# Reshaping a nanobody against an antibiotic biosynthesis monooxygenase

The surface our nanobody covers runs along a helix of the target, through the following loop and onto a strand, mixing hydrophobic side chains with exposed backbone. The target is an antibiotic biosynthesis monooxygenase from Alphaproteobacteria.

Target sequence: MFGLISKLAAKEGQRDVLITLIMQGADVMPGCISYVVAMDADNANEIWITEVWDSAESHAASLQLPSVAASIQQAMPLIDMTAESLQKKTTPVGGRGVG

Starting nanobody: QVQLVESGGSLVQPGGSLRLSCAASGRTSSIALIGWFRQAPGKEREFVAAIIWSGTATNYADSAKGRFTLSRDNTKNTVYLQMNSLKPDDTAVYYCAAIEGLDSAIGINNFEYWGQGTQVTVSS

Backbone model:
């Protein structure tokens, strides 16, 4: 299994719209086991995404899906490019909701 | 590796126009996004605009919106920043920068490759 834990920021006032676009792009993704989008509890602009994939290759292939590409095109203007992001690659070993 | 070289910086009068170029070389197929940043004397580097390498989506800072336009010529591996209605406050060194790979997280710390900068001066 291949995992990602990510943080990104929306421009002020745009977090709800950005989340909607992210979730639309994530509707059908072959090899995706889990895809959780969450609002940061303290920062009104920040979004966390926790992903689990059957392989790194399935994740890479998802970026070529027309639905994902369309979502990226619509989401790009809403991202705060000045904010610090986080992305951590993980090796999921199991847990409730991953199997 | 990706190398970036800016060009086109010059002295212009207020209200004038200028086009900056960012030429990419090396492993350009790995580029996901090109951004422009600027740094005025005594100030922090700030975001200006960004464009997806293999698409049309752009992101403009409020200070650039309506005045600056990004475009791309993939046959030359070059991104252009067309700057119109220039103001003295636009005086800065302009840097292009690149993100490799487009994952679920995008922020200033993901810009891994940076050019050396080109000076833009707006003064009468």
């Amino acid at each position: 299994m291949f995992g990602l834990i990510s943080k990104l920021a929306a421009k002020e006032g745009q977090r709800d719209v950005l989340i909607t676009l992210i979730m639309q792009g994530a509707d059908v993704m072959p090899g995706c086991i889990s895809y959780v989008v969450a609002m940061d509890a303290d920062n009104a602009n920040e979004i966390w995404i926790t992903e689990v994939w059957d392989s790194a290759e399935s994740h890479a292939a998802s970026l070529q899906l027309p639905s994902v590409a369309a979502s990226i095109q619509q989401a790009m203007p809403l991202i705060d490019m000045t904010a610090e992001s986080l992305q951590k690659k993980t090796t999921p070993v199991g847990g409730r909701g991953v199997g | 590796q990706v190398q970036l070289v800016e060009s086109g910086g010059s002295l212009v009068q207020p209200g004038g126009s200028l086009r900056l170029s960012c030429a990419a070389s090396g492993r350009t197929s790995s580029i996901a996004l090109i951004g422009w940043f600027r740094q005025a004397p005594g100030k922090e580097r700030e975001f200006v605009a960004a464009i997806i390498w293999s698409g049309t989506a752009t992101n403009y800072a409020d200070s650039a919106k309506g005045r600056f336009t990004l475009s791309r010529d993939n046959t030359k591996n070059t991104v252009y920043l067309q700057m119109n209605s220039l103001k003295p406050d636009d005086t800065a060194v302009y840097y292009c920068a690149a993100i490799e790979g487009l994952d679920s997280a995008i922020g200033i710390n993901n810009f891994e490759y940076w050019g050396q900068g080109t000076q833009v001066t707006v003064s009468s």

Numbering is sequential along each chain, not by an antibody scheme. All structures and binding outcomes here are computed estimates, and none has been measured. Each round makes substitutions in the template, the best nanobody so far, and is judged against it.

## Serine 54 to phenylalanine, threonine 58 to glutamine

Does this variant lose affinity for the target? No, predicted affinity is preserved, and the template stays. In CDR2, Ser54 only grazes target Gln73, while Phe54 hydrogen-bonds to it through the backbone. Gln58, like the threonine, merely brushes target Met76 and Pro77. Neither new side chain appears to find much to hold.

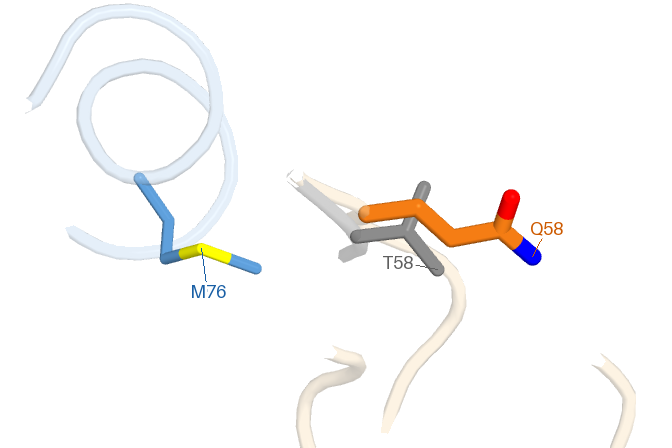
Threonine 58 to glutamine near target Met76, with the old side chain gray, the new one orange and target residues blue. Each close-up shows one of several predicted models, with close polar atoms joined by dashes; some don't hold up in repeat predictions, and the text doesn't count them.

## Glycine 55 to glutamine, asparagine 59 to methionine

What does this CDR2 pair do to affinity? It sharply reduces predicted affinity, so we discard it. Asn59 hydrogen-bonds to target Lys11 and the backbone of Met76 and Ile79. Methionine rests against target Met76 and Met81 but makes none of those bonds. Gln55 reaches target Ala69, and the pose shifts. The missing bonds are a plausible cause, although either substitution could contribute.

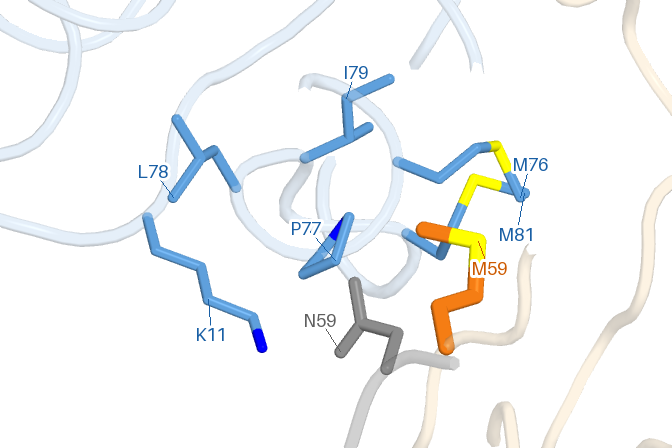
Asparagine 59 to methionine among target Lys11, Met76, Pro77, Leu78, Ile79 and Met81.

## Serine 54 to asparagine

Would this be a gain or a loss for binding? Neither, by prediction, and the template stands. Asparagine skims target Gln73 just as serine does, suggesting that this position lies at the rim of the interface.

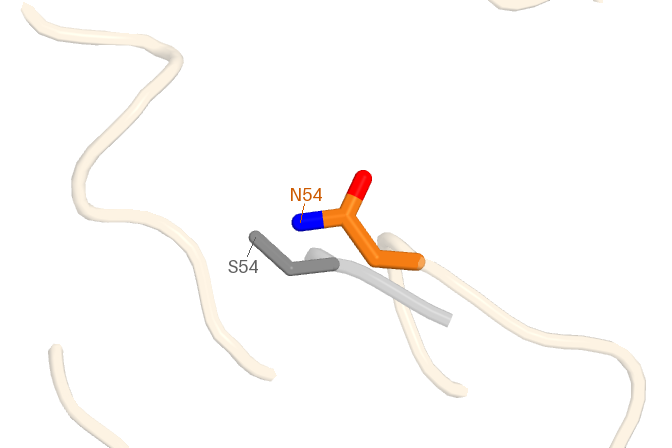
Serine 54 to asparagine, with no target residue close enough to be drawn.

## Serine 104 to isoleucine

Is this CDR3 substitution predicted to strengthen or weaken binding? To strengthen it, and Ile104 enters the template. Serine hydrogen-bonds to target Gln87, whereas isoleucine settles against target Ile22 and Ile72. The nanobody's Asp103 takes over the bond to Gln87, so the design seems to bury hydrophobic surface while keeping that polar partner satisfied.

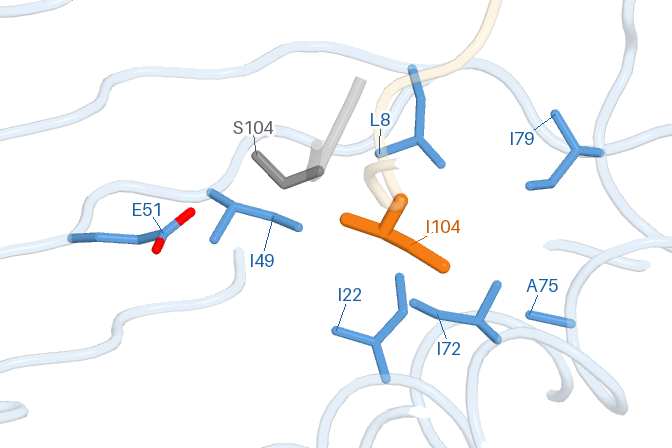
Serine 104 to isoleucine among target Leu8, Ile22, Ile49, Glu51, Ile72, Ala75 and Ile79.

## Isoleucine 104 to tryptophan, asparagine 110 to arginine

Does this variant gain or lose affinity against the template? It gains predicted affinity, and both substitutions carry forward. Tryptophan keeps target Ile22 and Ile72 and adds Ile49, Ser71 and Ala75. Arg110 gives up asparagine's hydrogen bond to target Ser85, while the nanobody's Leu33 now meets target Met81. Better filling of a hydrophobic pocket is an attractive explanation, but this round cannot divide the credit.

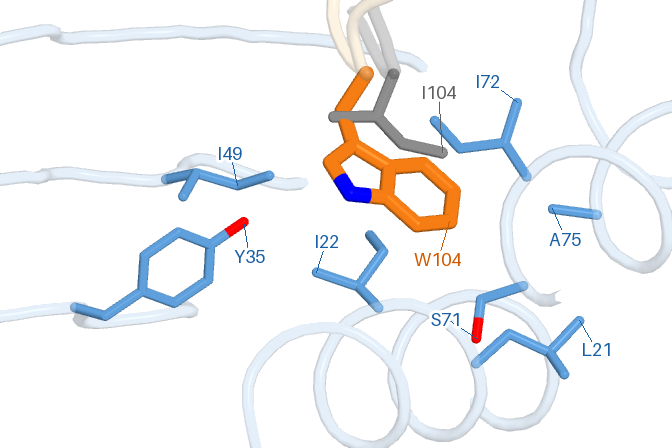
Isoleucine 104 to tryptophan among target Leu21, Ile22, Tyr35, Ile49, Ser71, Ile72 and Ala75.

## Aspartate 103 to proline, asparagine 109 to isoleucine

Would this variant outcompete the template? No, it is predicted to lose badly. Proline gives up Asp103's contact with target Leu63 and its hydrogen bond to Gln87. Asn109 lies against target Glu84 and bonds to both the backbone and side chain of Ser85; Ile109 leans toward Met81 and bonds to Ser85 only through its own backbone. Both substitutions remove polar side chains, which may loosen CDR3.

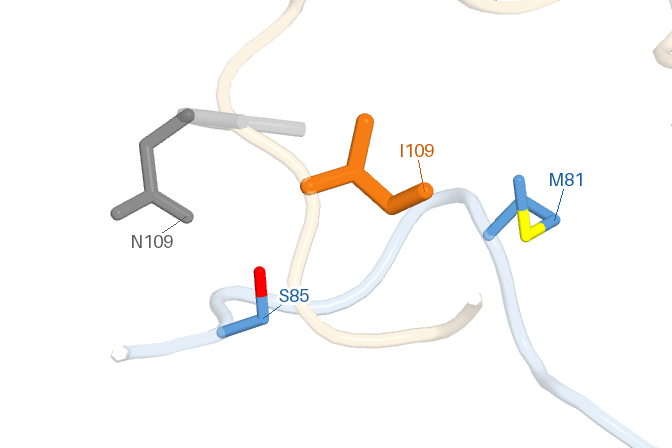
Asparagine 109 to isoleucine near target Met81 and Ser85, with the old binder superposed on the new pose.

## Isoleucine 108 to valine, asparagine 109 to valine

Does this variant lose affinity? Yes, predicted affinity falls, and we keep the template. Ile108 pairs its backbone with that of target Met81 and Ala83 and contacts Thr82 and Glu84. The valines only graze target Met81 and Ser85. Valine has the same backbone groups, so the vanished pairing suggests that this stretch of CDR3 has moved.

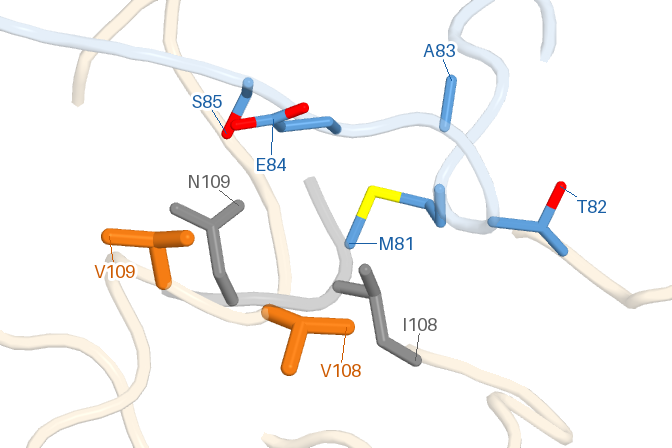
Isoleucine 108 and asparagine 109 to valine beside target Met81, Thr82, Ala83, Glu84 and Ser85.

## Serine 54 to tyrosine, asparagine 59 to glycine

What happens to affinity here? The prediction drops, and the pair is set aside. Tyr54 finds no lasting contact, and Gly59 has no side chain to bond with target Lys11 or the Met76 and Ile79 backbone. Since position 54 has tolerated other changes, suspicion falls mainly on the glycine.

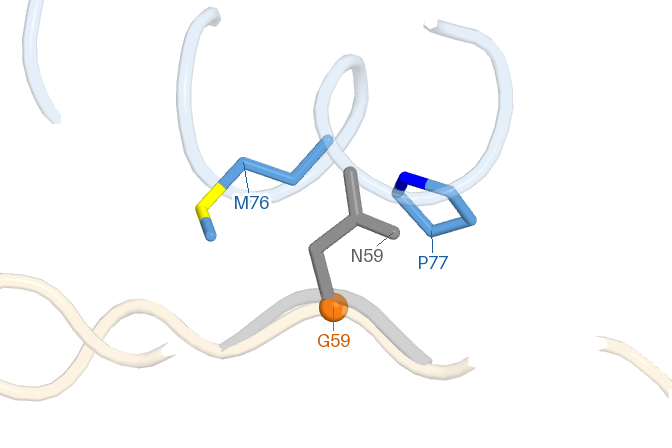
Asparagine 59 to glycine near target Met76 and Pro77, with the old binder superposed on the new pose.

## Asparagine 59 to threonine, asparagine 109 to tyrosine

Would these be a gain or a loss? A large predicted loss, leaving the template in place. Thr59 still bonds to target Lys11, but no longer to the Met76 and Ile79 backbone. Tyr109 keeps target Glu84 and loses the bonds to Ser85. An asparagine amide can donate and accept hydrogen bonds at once, and apparently neither replacement reproduces its geometry.

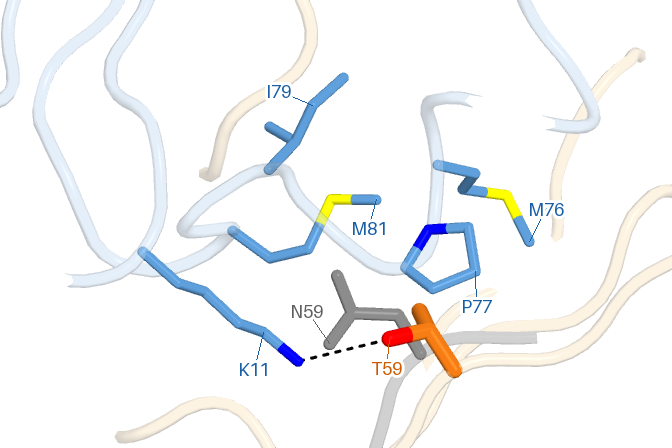
Asparagine 59 to threonine among target Lys11, Met76, Pro77, Ile79 and Met81.

## Isoleucine 106 to threonine

Is binding predicted to strengthen or weaken? To weaken, so isoleucine stays. Ile106 in CDR3 nestles against target Ile79 and Met81, while threonine holds only Met81. A smaller, more polar side chain probably covers this hydrophobic patch less well.

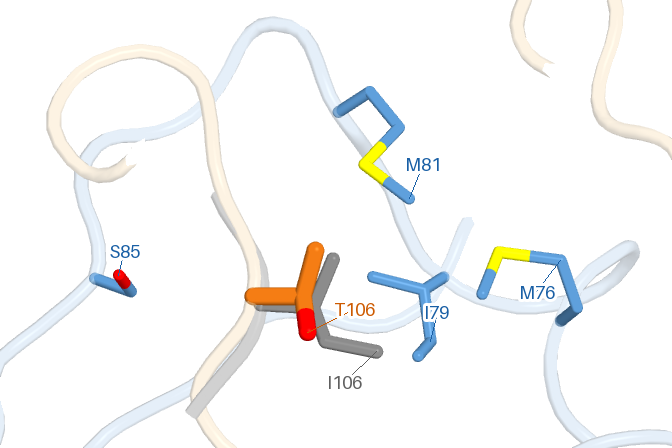
Isoleucine 106 to threonine near target Met76, Ile79, Met81 and Ser85.

## Serine 54 to glycine

Does this variant gain or lose affinity? Neither: predicted affinity is conserved, and the template is unchanged. The faint contact with target Gln73 disappears, so the serine side chain seems to contribute little.

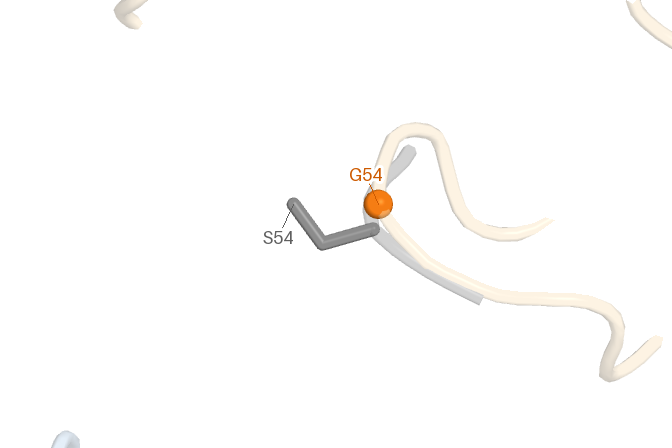
Serine 54 to glycine, with no target residue close enough to be drawn.

## Aspartate 103 to threonine

Would this variant outcompete the template? Plausibly not; the predictions look evenly matched, and we retain aspartate. Threonine loses target Leu63 but lies against Gln87 and keeps the hydrogen bond to it. The negative charge appears dispensable.

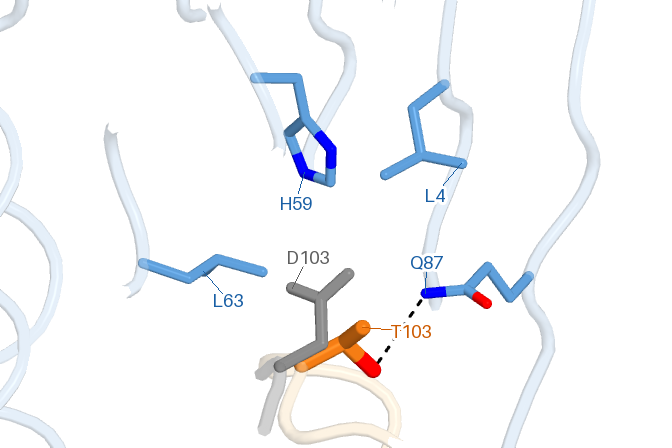
Aspartate 103 to threonine near target Leu4, His59, Leu63 and Gln87.

## Leucine 102 to phenylalanine, aspartate 103 to threonine

Does this variant lose affinity? No, it gains in the prediction and becomes the template. Leu102 contacts target Ile72, while the larger Phe102 spans Ile72 and Leu63. Thr103 keeps the bond to target Gln87 and trades Leu63 for Leu4. Because threonine alone changes little, the gain points to phenylalanine, possibly with its new neighbor's help.

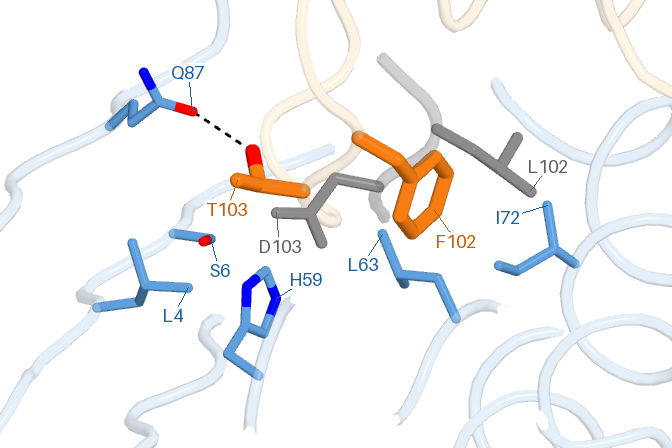
Leucine 102 to phenylalanine and aspartate 103 to threonine among target Leu4, Ser6, His59, Leu63, Ile72 and Gln87.

## Alanine 50 to serine, glycine 107 to isoleucine

What does this pair do to affinity? It lowers predicted affinity steeply and is dropped. Ser50 in CDR2 remains a marginal contact. Gly107 skirts target Met81, Ala83 and Ser85, whereas Ile107 presses on Ser85. Elsewhere, the nanobody's Phe102 loses target Leu63 and its Asn59 loses target Pro77. Crowding of CDR3 is one possible reading, but the serine is not ruled out.

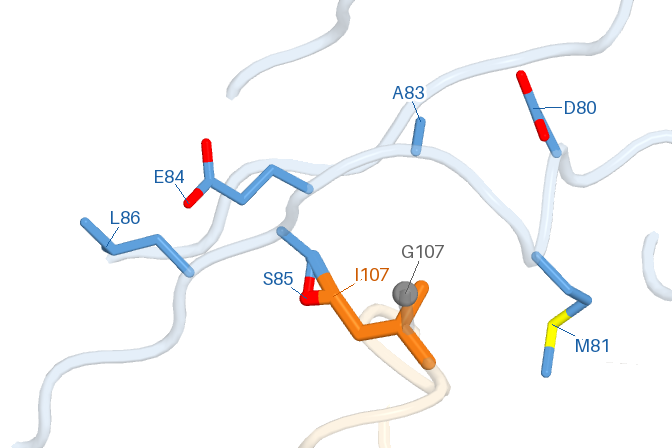
Glycine 107 to isoleucine beside target Asp80, Met81, Ala83, Glu84, Ser85 and Leu86.

## Threonine 56 to glutamate

Would this be a gain or a loss? Neither is predicted, and threonine stays. The backbone hydrogen bond from Thr56 to target Gln73 fades to a glancing contact, which suggests that the interface depends little on it.

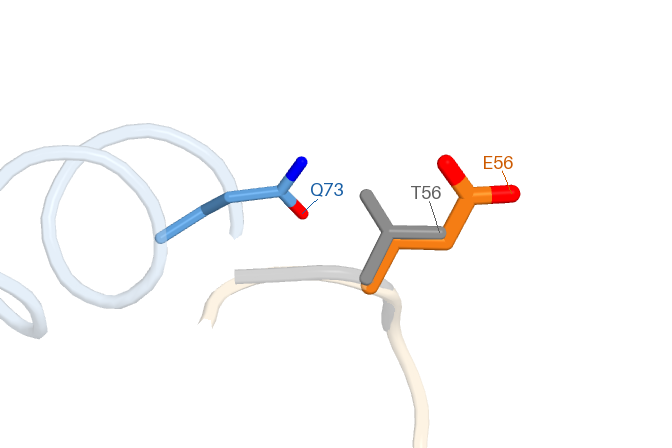
Threonine 56 to glutamate near target Gln73.

## Alanine 57 to valine, isoleucine 106 to leucine

Are these predicted to strengthen or weaken binding? To weaken it, so the template holds. Val57 adds contact with target Pro77 but loses alanine's backbone bond to Gln73. Leu106 touches the same target residues as isoleucine, Ile79 and Met81, while the nanobody's Leu33 loses Met81. These contacts do not settle which substitution is responsible.

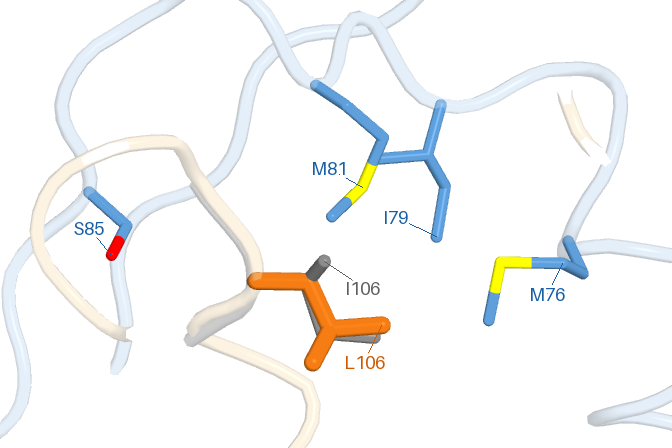
Isoleucine 106 to leucine near target Met76, Ile79, Met81 and Ser85.

## What does this target want from a binder?

The best design carries Phe102, Thr103, Trp104 and Arg110. It is predicted to bind far better than the starting nanobody, with a confidently modelled interface.

Final nanobody: QVQLVESGGSLVQPGGSLRLSCAASGRTSSIALIGWFRQAPGKEREFVAAIIWSGTATNYADSAKGRFTLSRDNTKNTVYLQMNSLKPDDTAVYYCAAIEGFTWAIGINRFEYWGQGTQVTVSS

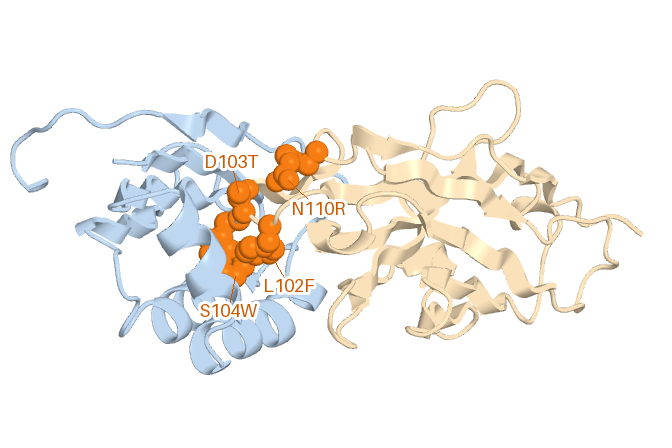
The whole final complex, with the target pale blue, the binder pale orange and side chains that differ from the start as orange spheres.

The predictions favor large hydrophobic side chains at CDR3 positions 102 and 104. Phe102 covers target Leu63 and Ile72, while Trp104 sits among target Leu8, Ile22, Ile49, Ile72 and Ala75 and hydrogen-bonds to Tyr35. Between them, position 103 accepts aspartate or threonine, either bonding to target Gln87. Arg110 also bonds to Gln87, though its own contribution is never isolated. Position 106 does best as isoleucine against target Ile79 and Met81.

They also favor keeping the hydrogen bonds along the target's loop: Asn59 to target Lys11, Met76 and Ile79, the Ile108 backbone to target Met81 and Ala83, and Asn109 to target Ser85. Every variant replacing these nanobody residues fares worse, although each carries a second substitution. The same caveat applies to avoiding proline at 103 and bulk at 57 or 107. Positions 54, 56 and 58 look tolerant, but offer no predicted gain among the side chains tried.